Fitting a nanobody to a DUF3800 protein

The surface this nanobody covers on its target, a DUF3800 domain-containing protein from Candidatus Zambryskibacteria, is mostly helical, with contributions from loops and a strand. It mixes aromatic and aliphatic side chains with charged ones. Every structure and outcome here is computed, not measured.

Target sequence: MICIDESGDSGDKGGRYFVIAAVESSNPKRLKNLVKHFCAQKKIKEIKGSLLEVPERQALLNSLNYADDYQVSYLILDKKHFQRKDILGQNVLFNYLASFVCEDIFRRATSEITLCFDNRTVRTTSKYSLPDYLKAKSIEWNVVHNINVHFPESHDHTGIQITDLIANTIYRSYKYNQPHFYKQISILKSIKFPYQQFGK

Starting nanobody: QVQLAETGGGLVQPGGARTLSCAASESSLDYDLMGWYRQAPGKPRELVAEIFIYGLTRYGDSLKGRFTISRDNAANTVNLQMNNLAPEDTALYYCNALAASGDSYRNYWGQGTQVTVSS

In silico complex, binder last:
Amino acid sequence: MICIDESGDSGDKGGRYFVIAAVESSNPKRLKNLVKHFCAQKKIKEIKGSLLEVPERQALLNSLNYADDYQVSYLILDKKHFQRKDILGQNVLFNYLASFVCEDIFRRATSEITLCFDNRTVRTTSKYSLPDYLKAKSIEWNVVHNINVHFPESHDHTGIQITDLIANTIYRSYKYNQPHFYKQISILKSIKFPYQQFGK
Amino acid sequence: QVQLAETGGGLVQPGGARTLSCAASESSLDYDLMGWYRQAPGKPRELVAEIFIYGLTRYGDSLKGRFTISRDNAANTVNLQMNNLAPEDTALYYCNALAASGDSYRNYWGQGTQVTVSS
């Protein structure tokens, strides 16, 4: 399972940071059961990372970390020194940034690659198709496996709900200086963008 | 059909400098990314540098600080300034372009230009 979601606003108006996070799991059935159990216990329809109380976030992260069967790769955009504010929120920029998160995932693949992006995350304009962009980048990276891209609704996809939790946890670490939960995430790769201007 | 015309390869002394240049032949496409990859004998092709249509840059992990990429969008040209060259920079350097046409993307490669660093 490979699920990708964002946290923060990619546009000029939404604060300093924007996060794209990918969750890889070798045991998506465990994650499905974890989400369904938590939602039943809390009497909610789905997990929303932005709506979690501190004890709930801790409980979910404890349950997630019960097994060593997931890894996270993410990119964080620092918009403060981003000189081209006119392109913030554009699909072409999103495709570019998303490809950074996907590169290592694609290079490590041993079989067909299936990506699930949260449908709300990706703009639906047709000018710069994300699936075709990622396929073209895979050729650039000498990836020989087929690439399939899906855009499920979060209420229908428990993997996207886990990825939403992860993306929000990373976002909060940067926005609110809350590294405690961030340090509990199994992070494989972090990309701080723009490379030379990040954090300054 | 897009052709990428590479120039600037050749023999250079250690500590020397070189500028690689690449021009794309088709002016009707949006070249979202242009950049340079390199391949040394017996090694996989690796990213040297790439530059986004809006000027954002990315460099290979081992190459930061010595190489500078720039592009001229009006001429569809990408340049790689390489400074303080060392024997480990000896490789075949490929121009690469990711071009958009409507909802489609296509990846284009140059034939490569050799850079050889020796005393």

Residues are numbered sequentially along each chain, without an antibody numbering scheme. Each design adds a mutation to the reference, the best design so far, which at first is the starting nanobody.

Design 1. Following Y105→N in CDR3, the complex is predicted to be less stable. The tyrosine lies against target D132 and Y133, and its backbone hydrogen-bonds to D132. The asparagine variant cannot be placed reliably, so the loss of ring packing is only a plausible cause.

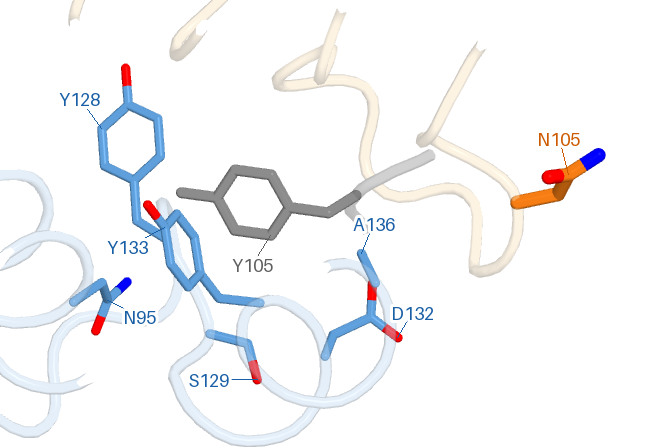
Y105→N laid onto the reference pose, with the old side chain gray, the new one orange and target residues, including D132 and Y133, blue. Each close-up shows one of several predicted models, with close polar atoms joined by dashes; the text follows the consensus of the predictions, so the two can differ.

Design 2. When it comes to L98→G in CDR3, predicted binding gets much worse. Leucine rests on target Y133 and K137, while the glycine variant has no dependable modelled position. Removing the side chain probably leaves a gap and may loosen the loop.

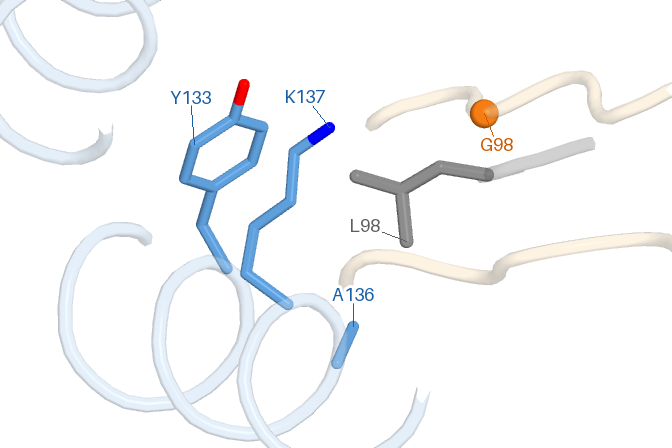
L98→G beside target Y133, A136 and K137.

Design 3. Next to the reference, the CDR3 variant D103→Y is predicted to bind better. Aspartate touches only target S129, whereas tyrosine also reaches T125 and Y128. The broad ring seems to cover helical surface that the short acid leaves unused. This design becomes the reference.

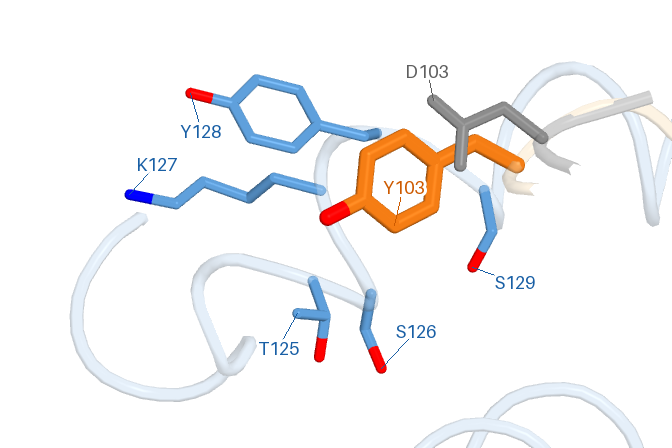
D103→Y with target T125, Y128 and S129.

Design 4. Following L33→V in CDR1, the modelled complex is more stable. Leucine contacts target Y96 and K137, and valine keeps only Y96. Elsewhere, binder E50 gains a hydrogen bond to target Y96, and binder Y103 loses touch with T125. The smaller side chain may let its neighbours settle more comfortably. V33 is carried forward.

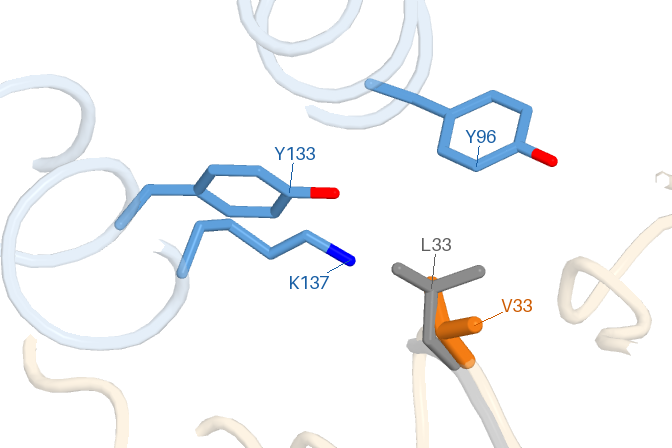
L33→V near target Y96, Y133 and K137.

Design 5. With Y54→F in CDR2, predicted binding gets worse. Without its hydroxyl, the ring keeps target I87 but trades R84 for V92. Tyrosine's polar tip may suit the neighbourhood of the arginine, though no hydrogen bond is modelled there.

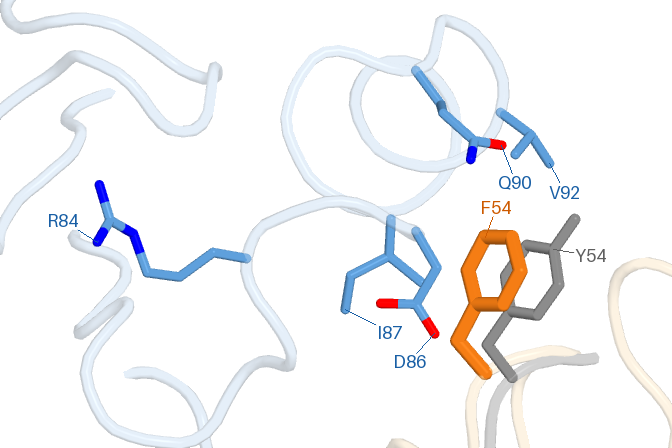
Y54→F among target R84, I87 and V92.

Design 6. Compared with the reference, the CDR2 variant F52→M is expected to bind better. Both side chains sit against target V92, L93 and Y96, so the contacts alone do not explain the gain. Flexible methionine may follow this hydrophobic patch more closely than a rigid ring. M52 joins the reference.

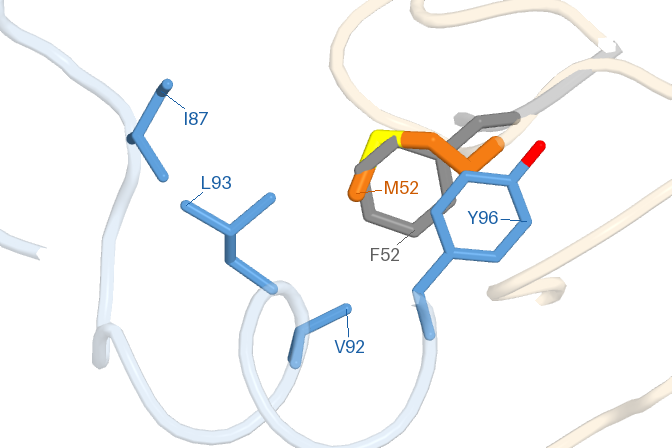
F52→M facing target V92, L93 and Y96.

Design 7. After Y105→M, the predicted complex is far less stable. In the current reference, tyrosine spans target S129, D132 and Y133. The variant's placement is uncertain, but the result suggests that a hydrophobic chain cannot stand in for this ring.

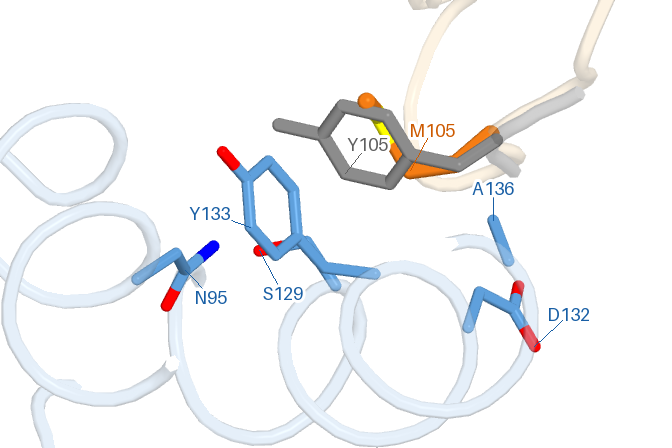
Y105→M beside target S129, D132 and Y133.

Design 8. As for M52→N, computed binding gets much worse. Asparagine keeps methionine's contact with target Y96 but gives up V92 and L93. A short polar amide is probably a poor partner for these greasy side chains.

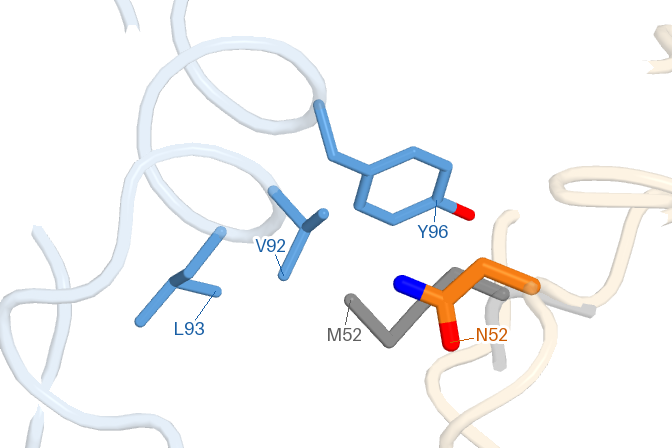
M52→N with target V92, L93 and Y96.

Design 9. Next to the reference, the Y54→T variant is predicted to bind worse. Tyrosine now leans on target R84, I87 and V92. Threonine retains only the I87 packing and adds a hydrogen bond from its backbone to R84, which apparently does not make up for the lost reach.

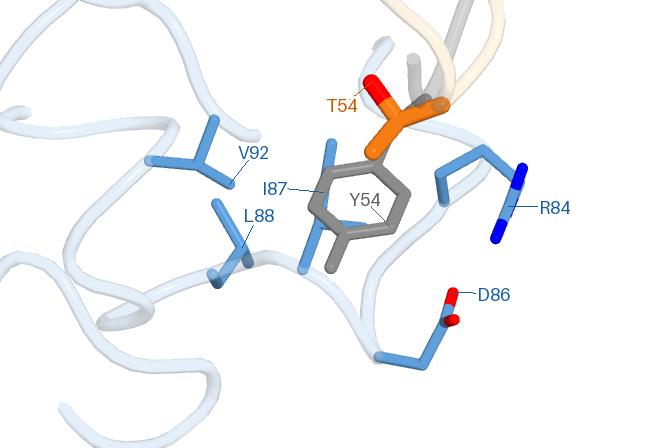
Y54→T near target R84, I87 and V92.

Design 10. Following L56→D in CDR2, the modelled complex is far less stable. Leucine nestles against target F82 and F193, and no trustworthy arrangement emerges for aspartate. The likely cost is putting a charge, which prefers water, against nonpolar rings.

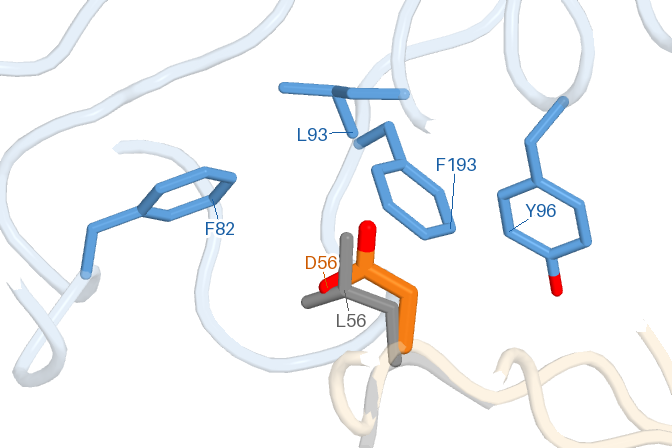
L56→D laid onto the reference pose, near target F82, Y96 and F193.

Design 11. When it comes to S104→Y in CDR3, predicted binding stays about where it was. Serine and tyrosine both merely graze target D132, so the added ring seems to find little to do. The reference keeps S104.

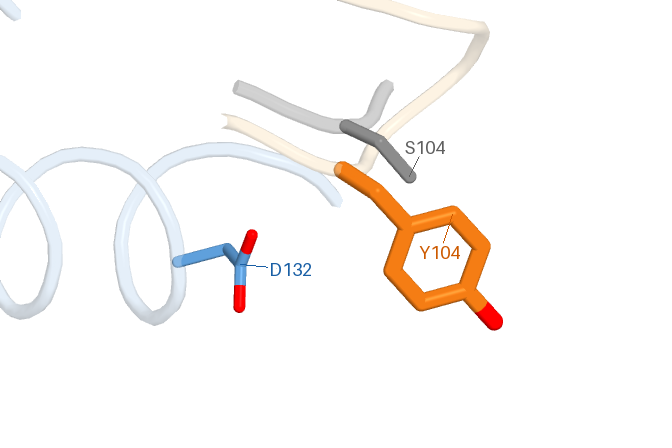
S104→Y beside target D132.

Design 12. Set against the reference, the Y103→F variant is expected to bind about equally well. Either ring contacts target Y128 and S129, which suggests that the hydroxyl adds little here. Y103 stays.

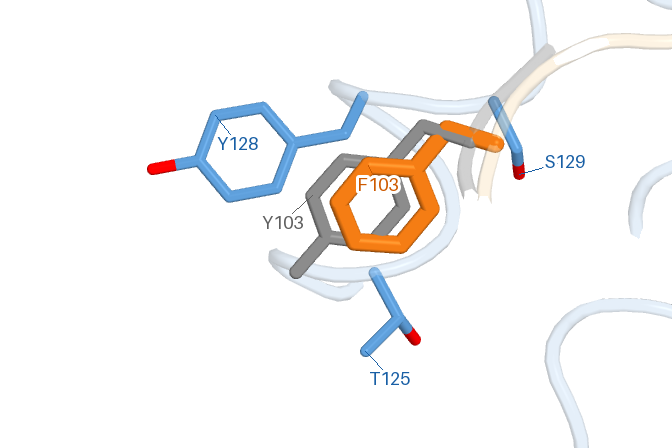
Y103→F with target T125, Y128 and S129.

Design 13. After Y105→R, the complex is predicted to be much less stable. Arginine could in principle pair with target D132, but the variant's geometry is too uncertain to assign contacts. Its charge appears to be no substitute for tyrosine's fit against S129, D132 and Y133.

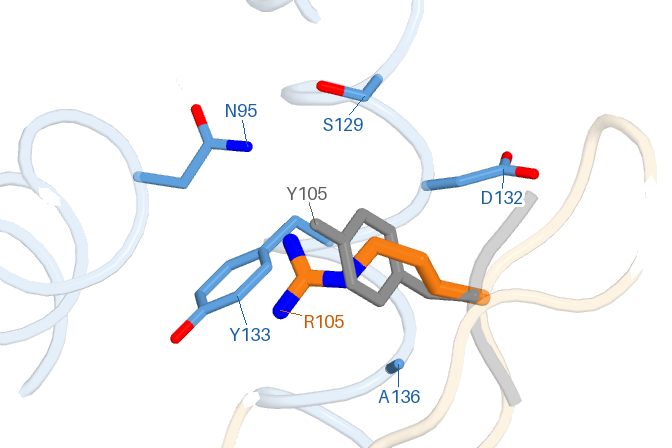
Y105→R laid onto the reference pose, near target S129, D132 and Y133.

Design 14. With L56→F, computed binding remains about the same. Phenylalanine keeps target F82 and F193 and adds I87. Meanwhile, binder R58 picks up target F198, and binder E50 loses its packing against target Y96. The site seems to accept a larger hydrophobic residue without rewarding it, and L56 stays.

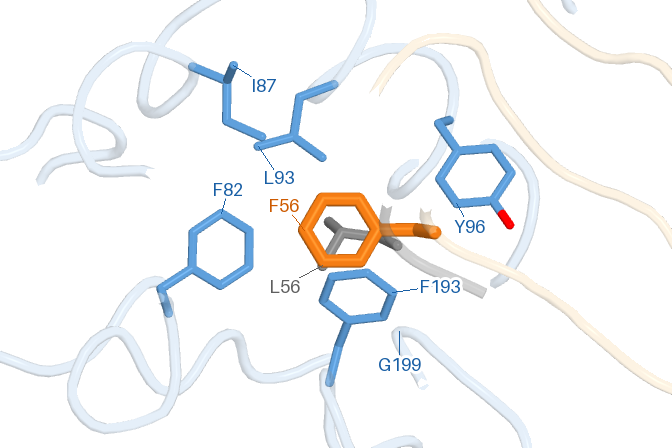
L56→F among target F82, I87 and F193.

Design 15. Next to the reference, the Y105→W variant is predicted to bind far worse. Tryptophan still meets target D132 and Y133 but swaps S129 for Y128, and binder N107 loses a hydrogen bond to target E140. The bulkier ring may push CDR3 out of position, so being aromatic does not appear to be enough.

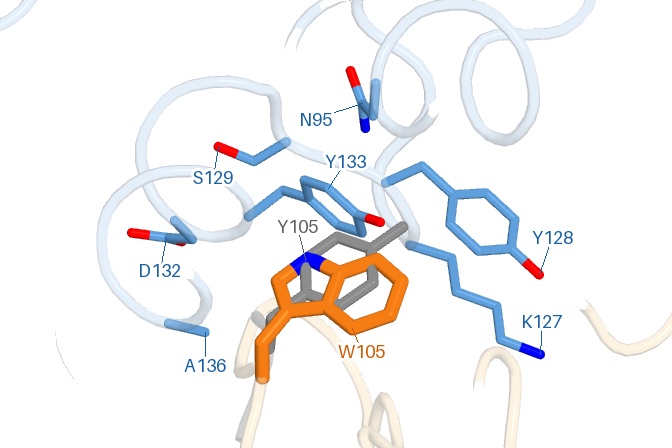
Y105→W with target Y128, S129, D132 and Y133.

Design 16. Following E50→D in CDR2, the modelled complex is more stable. Both acids touch target Y96 and hydrogen-bond to it. The shorter aspartate gives up a salt bridge with target K137 but also escapes the nearby negative charge of E140. The backbone of binder L56 gains a hydrogen bond to target Y96, while binder R58 comes close to the like-charged K137. The relief from E140 and the new bond plausibly outweigh the costs. D50 enters the reference.

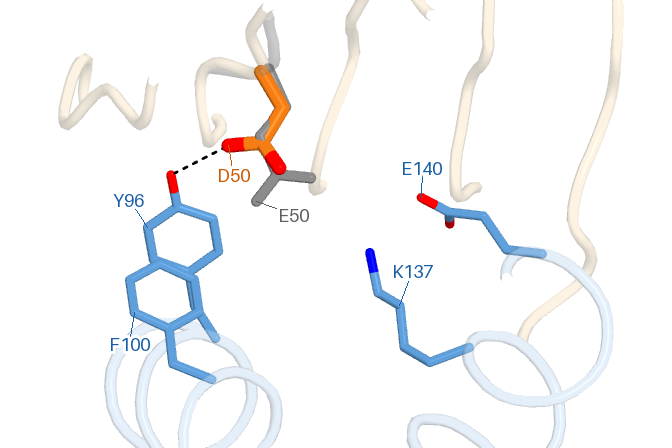
E50→D near target Y96, K137 and E140.

Design 17. As for N96→R in the binder's CDR3, predicted binding gets much worse. Asparagine rests against target E140, whereas arginine forms a salt bridge with it but also approaches the positive K137. Binder L56 loses its contact with target I87 and its backbone bond to target Y96, and binder L98 parts from K137. Repulsion and the disturbance around L56 probably cost more than the bridge returns.

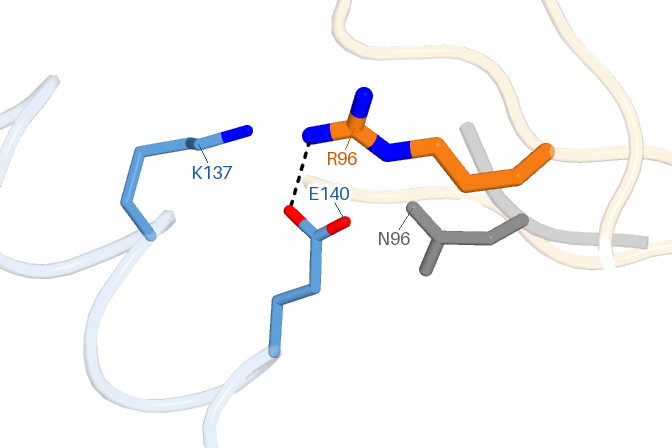
N96→R beside target K137 and E140.

Design 18. Compared with the reference, the N96→Y variant is expected to bind about equally well. Tyrosine keeps the contact with target E140 and adds a hydrogen bond to it. Binder N107 leaves E140 to touch target A136 and I139 and bond to the A136 backbone, while binder L98 again loses K137. Gains and losses seem to cancel, and N96 stays.

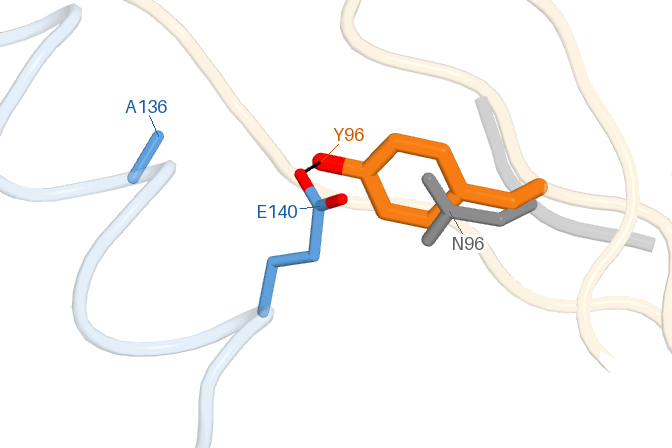
N96→Y beside target A136 and E140.

The best design overall is design 16, which carries L33→V, E50→D, F52→M and D103→Y. It is predicted to bind far better than the starting nanobody, and its interface is modelled with confidence.

Final nanobody: QVQLAETGGGLVQPGGARTLSCAASESSLDYDVMGWYRQAPGKPRELVADIMIYGLTRYGDSLKGRFTISRDNAANTVNLQMNNLAPEDTALYYCNALAASGYSYRNYWGQGTQVTVSS

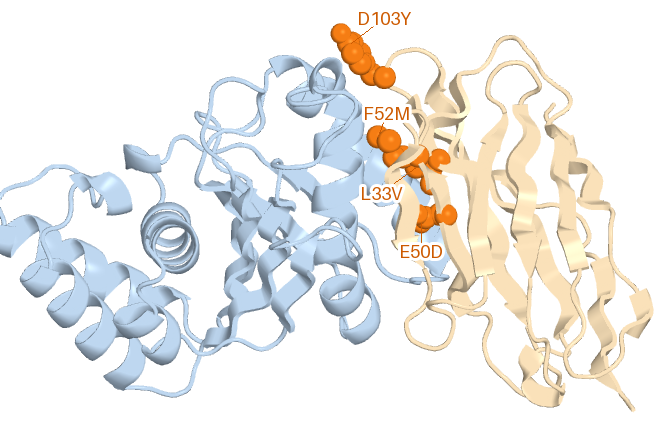
The final complex, with the target pale blue, the binder pale orange and the side chains from L33→V, E50→D, F52→M and D103→Y as orange spheres.

So what does this target want from a binder? Along the target's helical stretch from Y128 to K137, the predictions favor close packing by CDR3: leucine at 98, a tyrosine or phenylalanine ring at 103, and tyrosine at 105. Position 105 is demanding, since asparagine, methionine, arginine and tryptophan all fall short. Its neighbour 104 takes serine or tyrosine alike.

Over the hydrophobic surface formed by target F82, I87, V92, Y96 and F193, the predictions favor valine at binder position 33, methionine at 52, tyrosine at 54, and leucine or phenylalanine at 56. They argue against short polar or charged residues at 52 and 56.

Around target K137 and E140, a charge that attracts one can repel the other. The predictions favor the shorter acid at binder position 50 and a neutral asparagine or tyrosine over arginine at 96, even though both choices forgo a salt bridge. The final model also has binder Y37, R45, N107 and W109 gathered around target E140, and binder R58 paired with target E103. These residues are never mutated, so their individual importance is untested.